# Shaping a minibinder for a PqqD family chaperone

Our target is a PqqD family peptide modification chaperone from Niveispirillum sp. SYP-B3756, or possibly one domain of it.

Target sequence: MFLLQTGAIMTITSETRISQASPPPLFSEVDDEVVMLDVISGCYYNLDPVGSDIWKRLQNVMSVGELCAALQRDYNADAETIQHDVIPWLDQMLERDLIIIIN

The site spans a set of strands, their connecting loops and a neighboring group of helices. We approach it with a 65-residue minibinder.

Starting binder sequence: KLPFPFRYGNGKINVLEIDPEEFEDNDEDEDEIRAKVLQYYAARGMDEEKAEKFVDKVIELIKAQ

Backbone model:
Amino acid sequence: MFLLQTGAIMTITSETRISQASPPPLFSEVDDEVVMLDVISGCYYNLDPVGSDIWKRLQNVMSVGELCAALQRDYNADAETIQHDVIPWLDQMLERDLIIIIN
Amino acid sequence: KLPFPFRYGNGKINVLEIDPEEFEDNDEDEDEIRAKVLQYYAARGMDEEKAEKFVDKVIELIKAQ
């Protein structure tokens, strides 16, 4: 049994550190939307423009709190609202192994 | 600033399973993949001209393997 295949129960908080998977899937863009192909799973992914923005920011490791603060600078919402809305999206990305938790 | 849209119809992650074992570098497999991706986007209401851009990009990614 490989540790990478066993899910640890993780609760995402503002302190959770995340990044794109390493290595990330092959990806490109169409009209500000990221498209990805995960050759291992055979899954094609297409993120909408806001999800694409977030995914590209995650080229560098950051905490969820740092991500939401950065988003607040570019979007009209407070950081707490952004965090509440972003966490379910981060859960989906983690579930598909498109992003990873660091540390 | 743009409004943060995750609460209403946003944050979509479109997922399509394309079995890589079905991929061979030939015209018949490429045509089948193109049709599958076009149908996927058509079922979701995407305009055909826009969908063709995504289809072309998917084929590019597959060939980059």
């Amino acid at each position: 049994m490989f540790l990478l295949q066993t899910g640890a129960i993780m609760t995402i908080t503002s302190e959770t550190r995340i990044s794109q998977a390493s290595p990330p899937p092959l990806f490109s863009e169409v009209d500000d939307e990221v498209v990805m192909l995960d050759v291992i799973s055979g899954c094609y992914y297409n993120l909408d423009p806001v999800g694409s923005d977030i995914w590209k920011r995650l080229q560098n490791v950051m905490s969820v709190g740092e991500l939401c603060a950065a988003l607040q600078r570019d979007y009209n919402a407070d950081a707490e609202t952004i965090q509440h809305d972003v966490i379910p999206w981060l859960d989906q990305m983690l579930e598909r192994d498109l992003i990873i938790i660091i540390n | 600033k743009l409004p943060f849209p995750f609460r209403y119809g946003n944050g979509k992650i479109n997922v399509l399973e394309i079995d890589p074992e079905e991929f061979e570098d030939n015209d018949e497999d490429e045509d089948e993949i193109r049709a599958k991706v076009l149908q996927y986007y058509a079922a979701r209401g995407m305009d055909e001209e826009k969908a063709e851009k995504f289809v072309d990009k998917v084929i590019e990614l597959i060939k980059a393997q």

Every structure and binding effect here is a computed prediction, with no experimental measurement behind it. Each candidate is built from the current lead and compared with it, and its changes carry forward only if it takes over. The changes are always in the binder.

## The binder's helices and the target's strands

We begin with P3K+K12R+K57F. Binder P3 grazes target Y75 and N76, K12 makes backbone hydrogen bonds with target D48, and K57 lies against target S28, V30 and V35. This candidate ranks far worse. It cannot be placed reliably on the target, so we have no contacts to explain the loss.

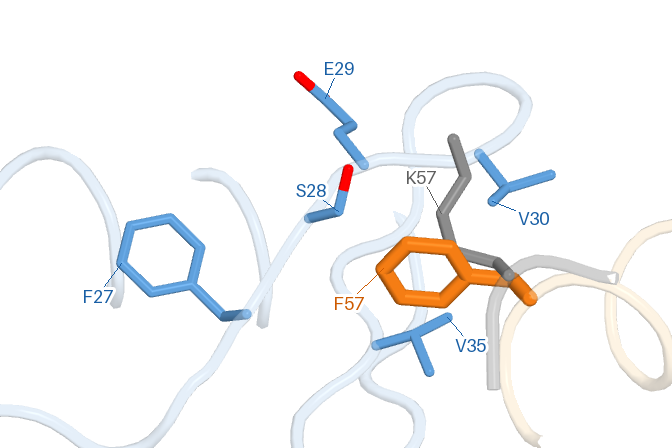
K57F near target S28, V30 and V35, with the old side chain gray, the new one orange and target residues blue. Only one of the repeated predictions is pictured each time, with dashes for its possible hydrogen bonds; the text goes by what most predictions agree on, which may be fewer bonds.

Next comes Y41T+V58I. Binder Y41 hydrogen-bonds to target Y44 and N46, and both it and V58 rest against Y44. Predicted binding is greatly reduced. I58 keeps Y44 and adds target V35, but T41 holds no lasting contact. Threonine is probably too short to replace the tyrosine, though the pairing leaves that unproven.

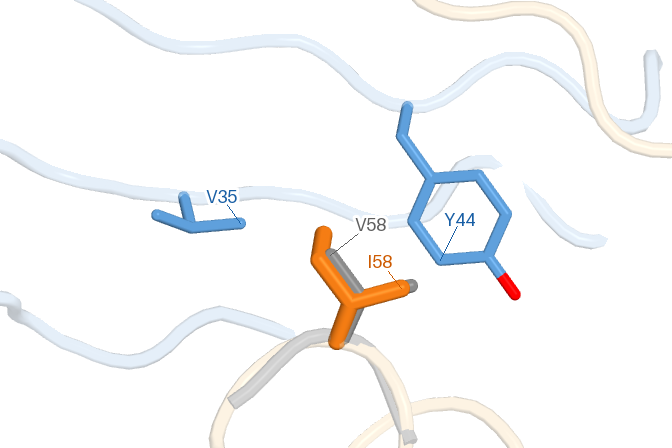
V58I with target V35 and Y44.

In F4M+L61F, binder F4 starts among target V50, L71, Y75, I82, D85 and V86, while L61 covers target L26, F27, V35 and L37. The candidate scores far below the current lead. F61 spreads across more of the strands, but M4 leaves the pocket and touches only target A77. Emptying that largely hydrophobic pocket is a plausible cost.

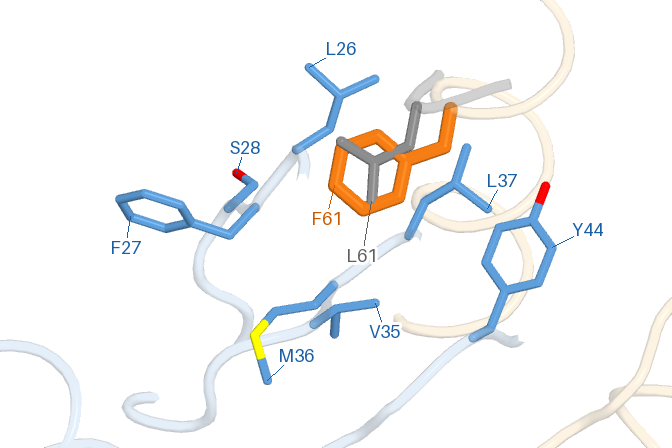
L61F among target L26, F27, S28, V35, L37 and Y44.

## The paired strand and its flanking loops

Now consider N14R. Binder N14, on the first strand, hydrogen-bonds to target N46 through both backbone and side chain. The candidate ranks better and becomes the current lead. Arginine keeps those bonds and reaches target E33 to form a salt bridge, while binder F23 settles against target L37, V39 and G42. The added charge pairing likely helps.

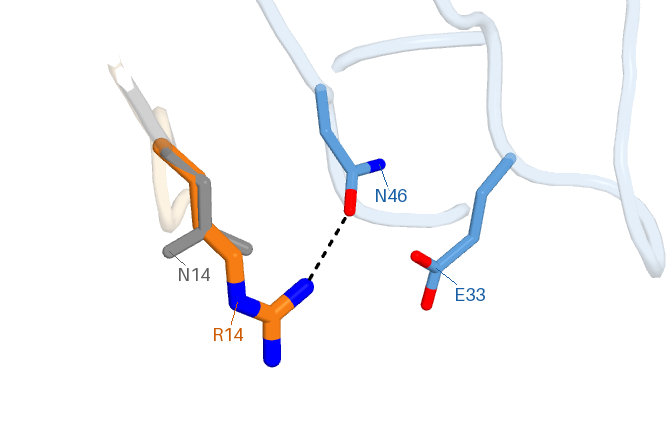
N14R beside target E33 and N46.

R14A changes that same residue, now engaged with target E33 and N46. We expect a weaker binder from this one. Alanine retains the backbone pairing but loses the salt bridge and side-chain hydrogen bond, which suggests that the arginine side chain itself contributes.

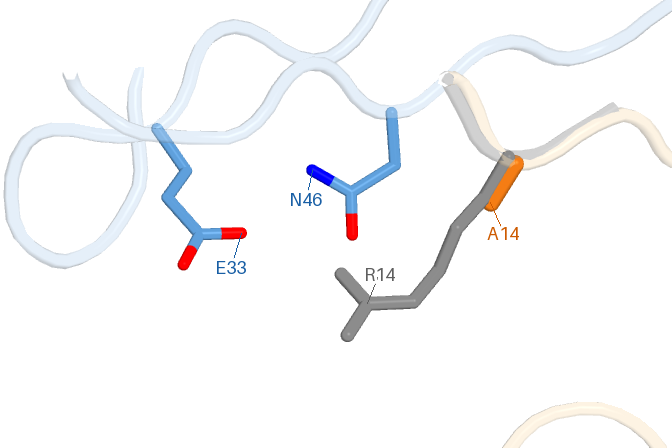
R14A beside target E33 and N46.

I18T+F23Y acts in the loop after the strand, where binder I18 pairs its backbone with target G42, and F23 meets target L37, V39 and G42. It ranks much worse. T18 still hydrogen-bonds to G42, but Y23 only brushes that residue and loses the other two. Added polarity may suit this greasy patch poorly, although either change could be responsible.

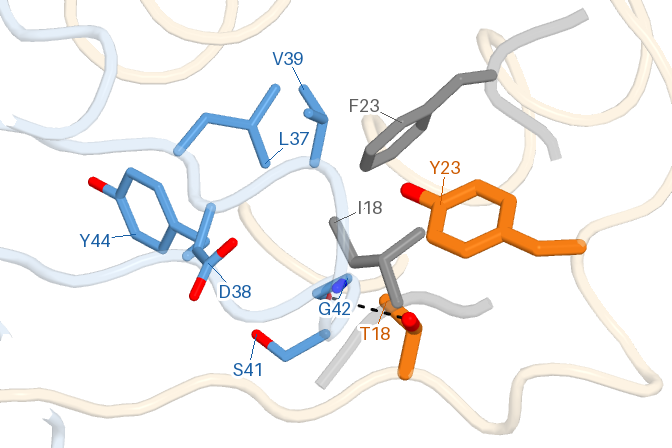
I18T+F23Y near target L37, V39 and G42.

With L2E+F23L we revisit binder F23 and also change L2, whose backbone bonds to target N76. Predicted binding is improved, and both changes go forward. E2 keeps the backbone bond, and L23 touches the same three residues as phenylalanine. Leucine evidently can cover the patch, but the contacts do not explain the gain.

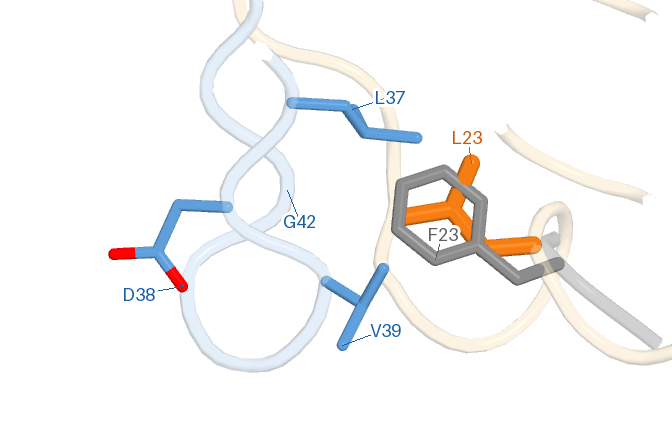
F23L against target L37, V39 and G42.

Then we have G11A+I13F. Binder G11 hydrogen-bonds through its backbone to target D48 and W89, and I13 nestles among target L47, W89, Q92 and M93. This pair scores well below the current lead. A11 loses its hold, and F13 gives up W89 while reaching target Y45, R96 and L98. The loop may need glycine's flexibility, or the ring may be too bulky.

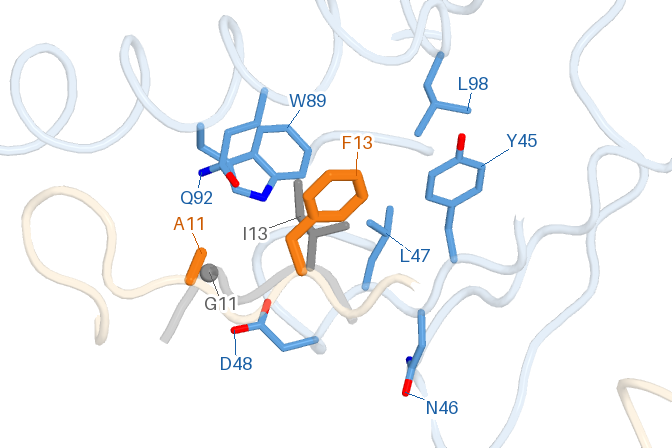
G11A+I13F near target L47, D48, W89 and L98.

R7Y+N10Y+L16Q changes binder R7, which forms a salt bridge with target D85; N10, which skims target D48; and L16, which meets target Y44 with backbone and side chain. The result is expected to be a much weaker binder. Neither tyrosine makes much contact, and Q16 keeps only the backbone bond. Losing both a charge pair and hydrophobic cover could account for it.

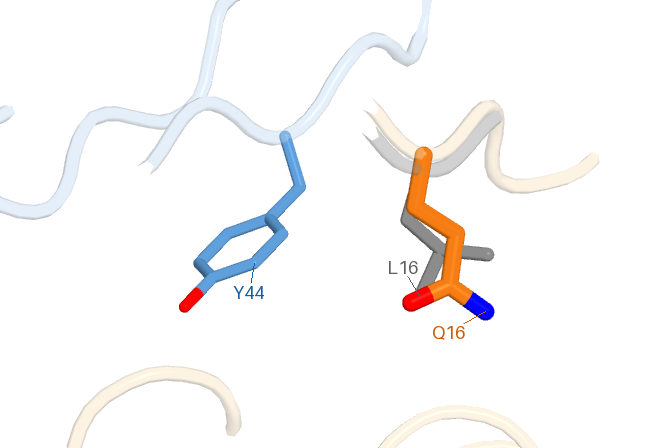
L16Q beside target Y44.

## Around target L37 and L47

I62N changes a residue on the binder's second helix that leans on target L37. Predicted binding is sharply reduced. Asparagine hydrogen-bonds to target Y44, but binder Y41 loses its own bond there, and L23 comes away from target L37 and V39. A polar group here seems to unsettle the surrounding hydrophobic cluster.

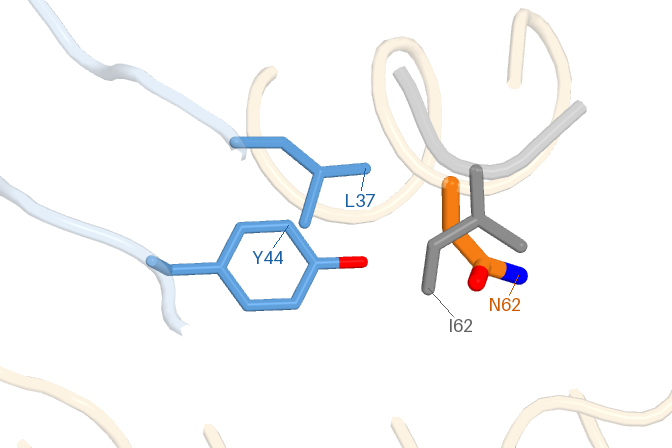
I62N with target L37 and Y44.

I13L returns to the binder isoleucine among target L47, W89, Q92 and M93. It ranks about level, so the current lead stays. Leucine keeps L47 and M93, trading the other two for target Y45. The pocket apparently accepts another aliphatic side chain of the same size.

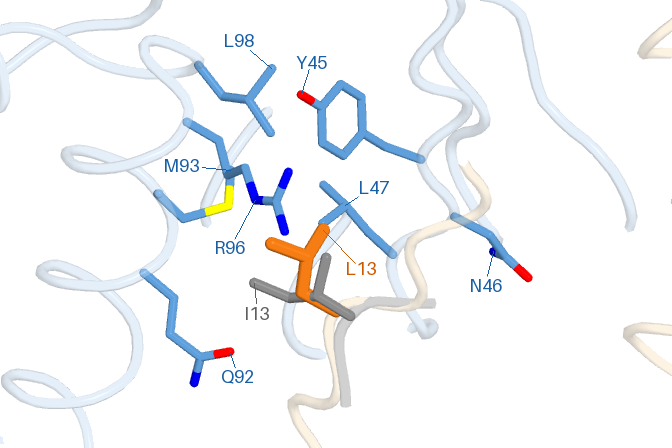
I13L among target Y45, L47, Q92 and M93.

In R14Y+K53M+L61Q, binder R14 starts out paired with target E33 and N46, K53 touches target V30 and forms a salt bridge with D31, and L61 covers the hydrophobic strand surface. The candidate ranks far worse. Both salt bridges disappear, and Q61 hydrogen-bonds to target S28 and V35 while losing L26 and F27. Those new bonds seemingly cannot offset the combined losses.

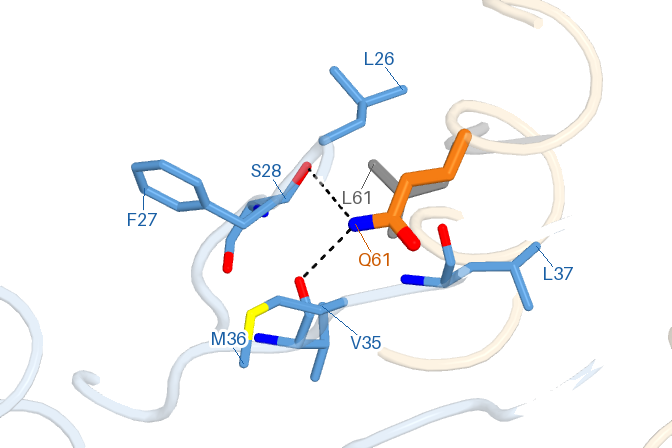
L61Q near target L26, F27, S28, V35 and L37.

## The binder's N-terminal loop

F4K+K53N+V58F changes binder F4 in its helical pocket, K53 beside target V30 and D31, and V58 against target Y44. It scores below the current lead. K4 leaves the pocket for a salt bridge with target D53, and the loop rearranges. N53 loses the D31 bridge, while F58 adds target L37. The vacated pocket is again a suspect, though not the only one.

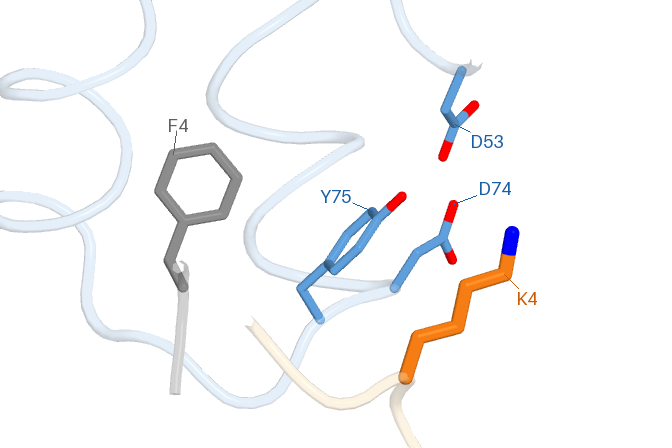
F4K with target D53, D74 and Y75, the old binder overlaid on the new pose.

K1R+E2P+I18L involves binder K1, which runs along target Q72 to N76, and E2 and I18, whose backbones bond to target N76 and G42, respectively. This is expected to be a stronger binder, and all three changes are kept. R1 adds hydrogen bonds to target Y75 and N76, P2 rests on Y75, and L18 preserves its backbone bond. Proline may also stiffen the terminus, but no single change can claim the gain.

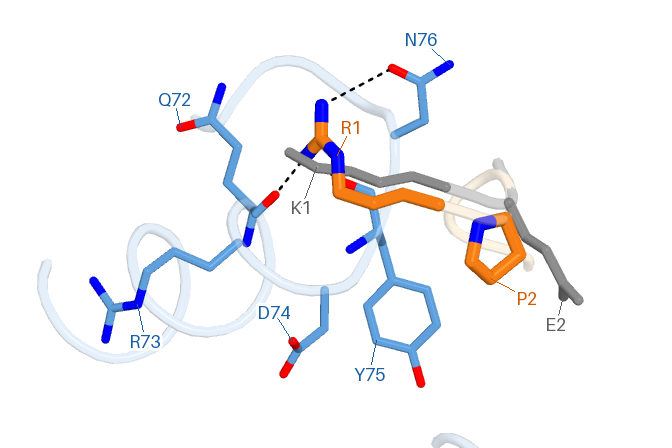
K1R+E2P along target Q72 to N76.

## The acidic edge and the helical groove

K12R on its own changes the binder residue whose backbone bonds to target D48. Predicted binding is essentially unchanged, and we keep lysine. Arginine preserves those bonds and adds a salt bridge to target E33. Perhaps that offers little because binder R14 already engages the same carboxylate.

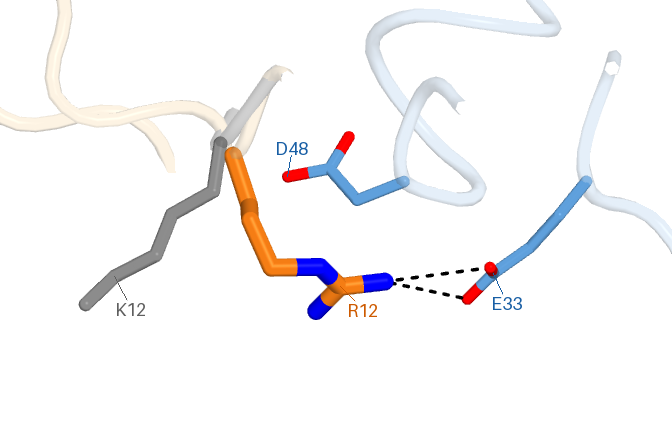
K12R with target E33 and D48.

F54K replaces a binder ring lying against target V30, E33, V35 and N46. The candidate scores on a par with the current lead, which stays. Lysine keeps all four contacts and forms a salt bridge with E33, while a few contacts farther along the helix fade. Its long carbon chain probably stands in for the ring.

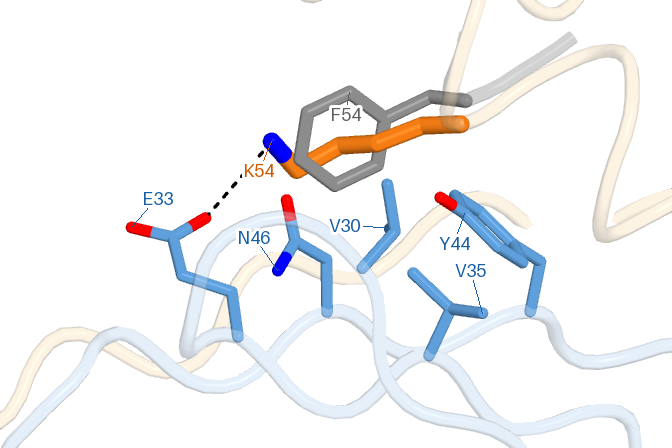
F54K among target V30, E33, V35 and N46.

K53R+F54K+K57A combines that change with two neighbors: binder K53, at target V30 and D31, and K57, at target S28, V30 and V35. Again the ranking hardly moves, and nothing carries forward. R53 keeps the D31 bridge, K54 pairs with E33, and A57 makes only glancing contact. The long side chain at 57 looks dispensable in this combination.

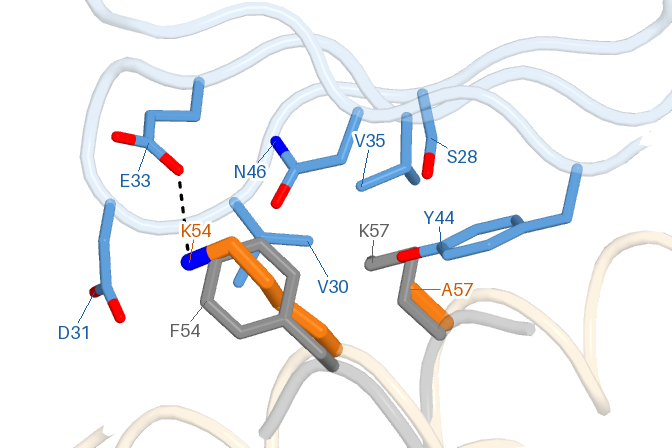
F54K+K57A near target S28, V30, E33 and V35.

F6M changes the binder residue in the groove formed by target V50, I54, D85, V86 and W89. It ranks better and becomes the current lead. Methionine touches the same residues, and binder R7 gains contact with target T81. A flexible side chain may fit more comfortably, though the contacts alone do not settle it.

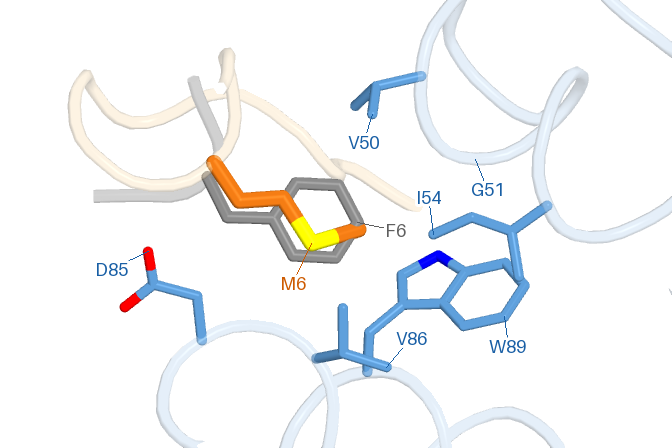
F6M among target V50, I54, D85, V86 and W89.

## What this target wants

That candidate is the best overall and ranks far better than the start, with a confidently predicted interface. It carries K1R+L2P+F6M+N14R+I18L+F23L.

Final binder sequence: RPPFPMRYGNGKIRVLELDPEELEDNDEDEDEIRAKVLQYYAARGMDEEKAEKFVDKVIELIKAQ

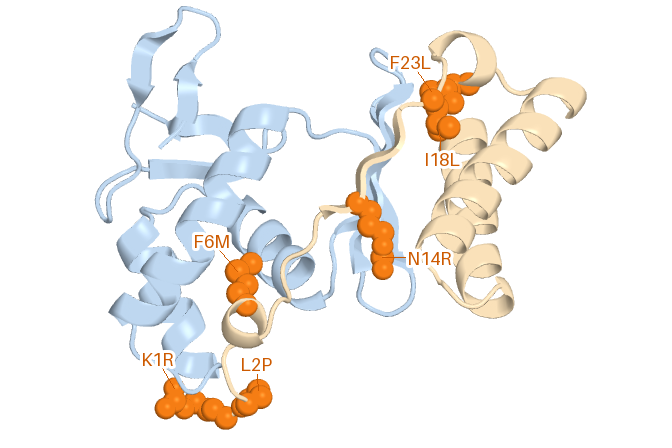
The final complex, with the target pale blue, the binder pale orange and side chains that differ from the start as orange spheres.

The predictions favor a binder whose backbone pairs with target D48, N46, Y44 and G42 through positions 12, 14, 16 and 18. Position 14 does best with arginine, which reaches target E33. Further salt bridges to E33, from 12 or 54, bring no net predicted gain.

Against the target's helices, they favor phenylalanine at binder position 4, methionine at 6, and isoleucine or leucine at 13. Over its strands, they favor aliphatic side chains at binder positions 16, 23, 58, 61 and 62.

The best design also has R1 and P2 on the target's Y75 loop, and it retains G11, the hydrogen bonds of Y41, and the salt bridges from R7 and position 53 to target D85 and D31. Support for these, as for several of the hydrophobic positions, comes from combined changes.

The models argue against vacating the pocket around binder F4, shortening R14, or putting polar groups into the hydrophobic cluster at target L37. As I62N shows, a new hydrogen bond can come with much weaker predicted binding.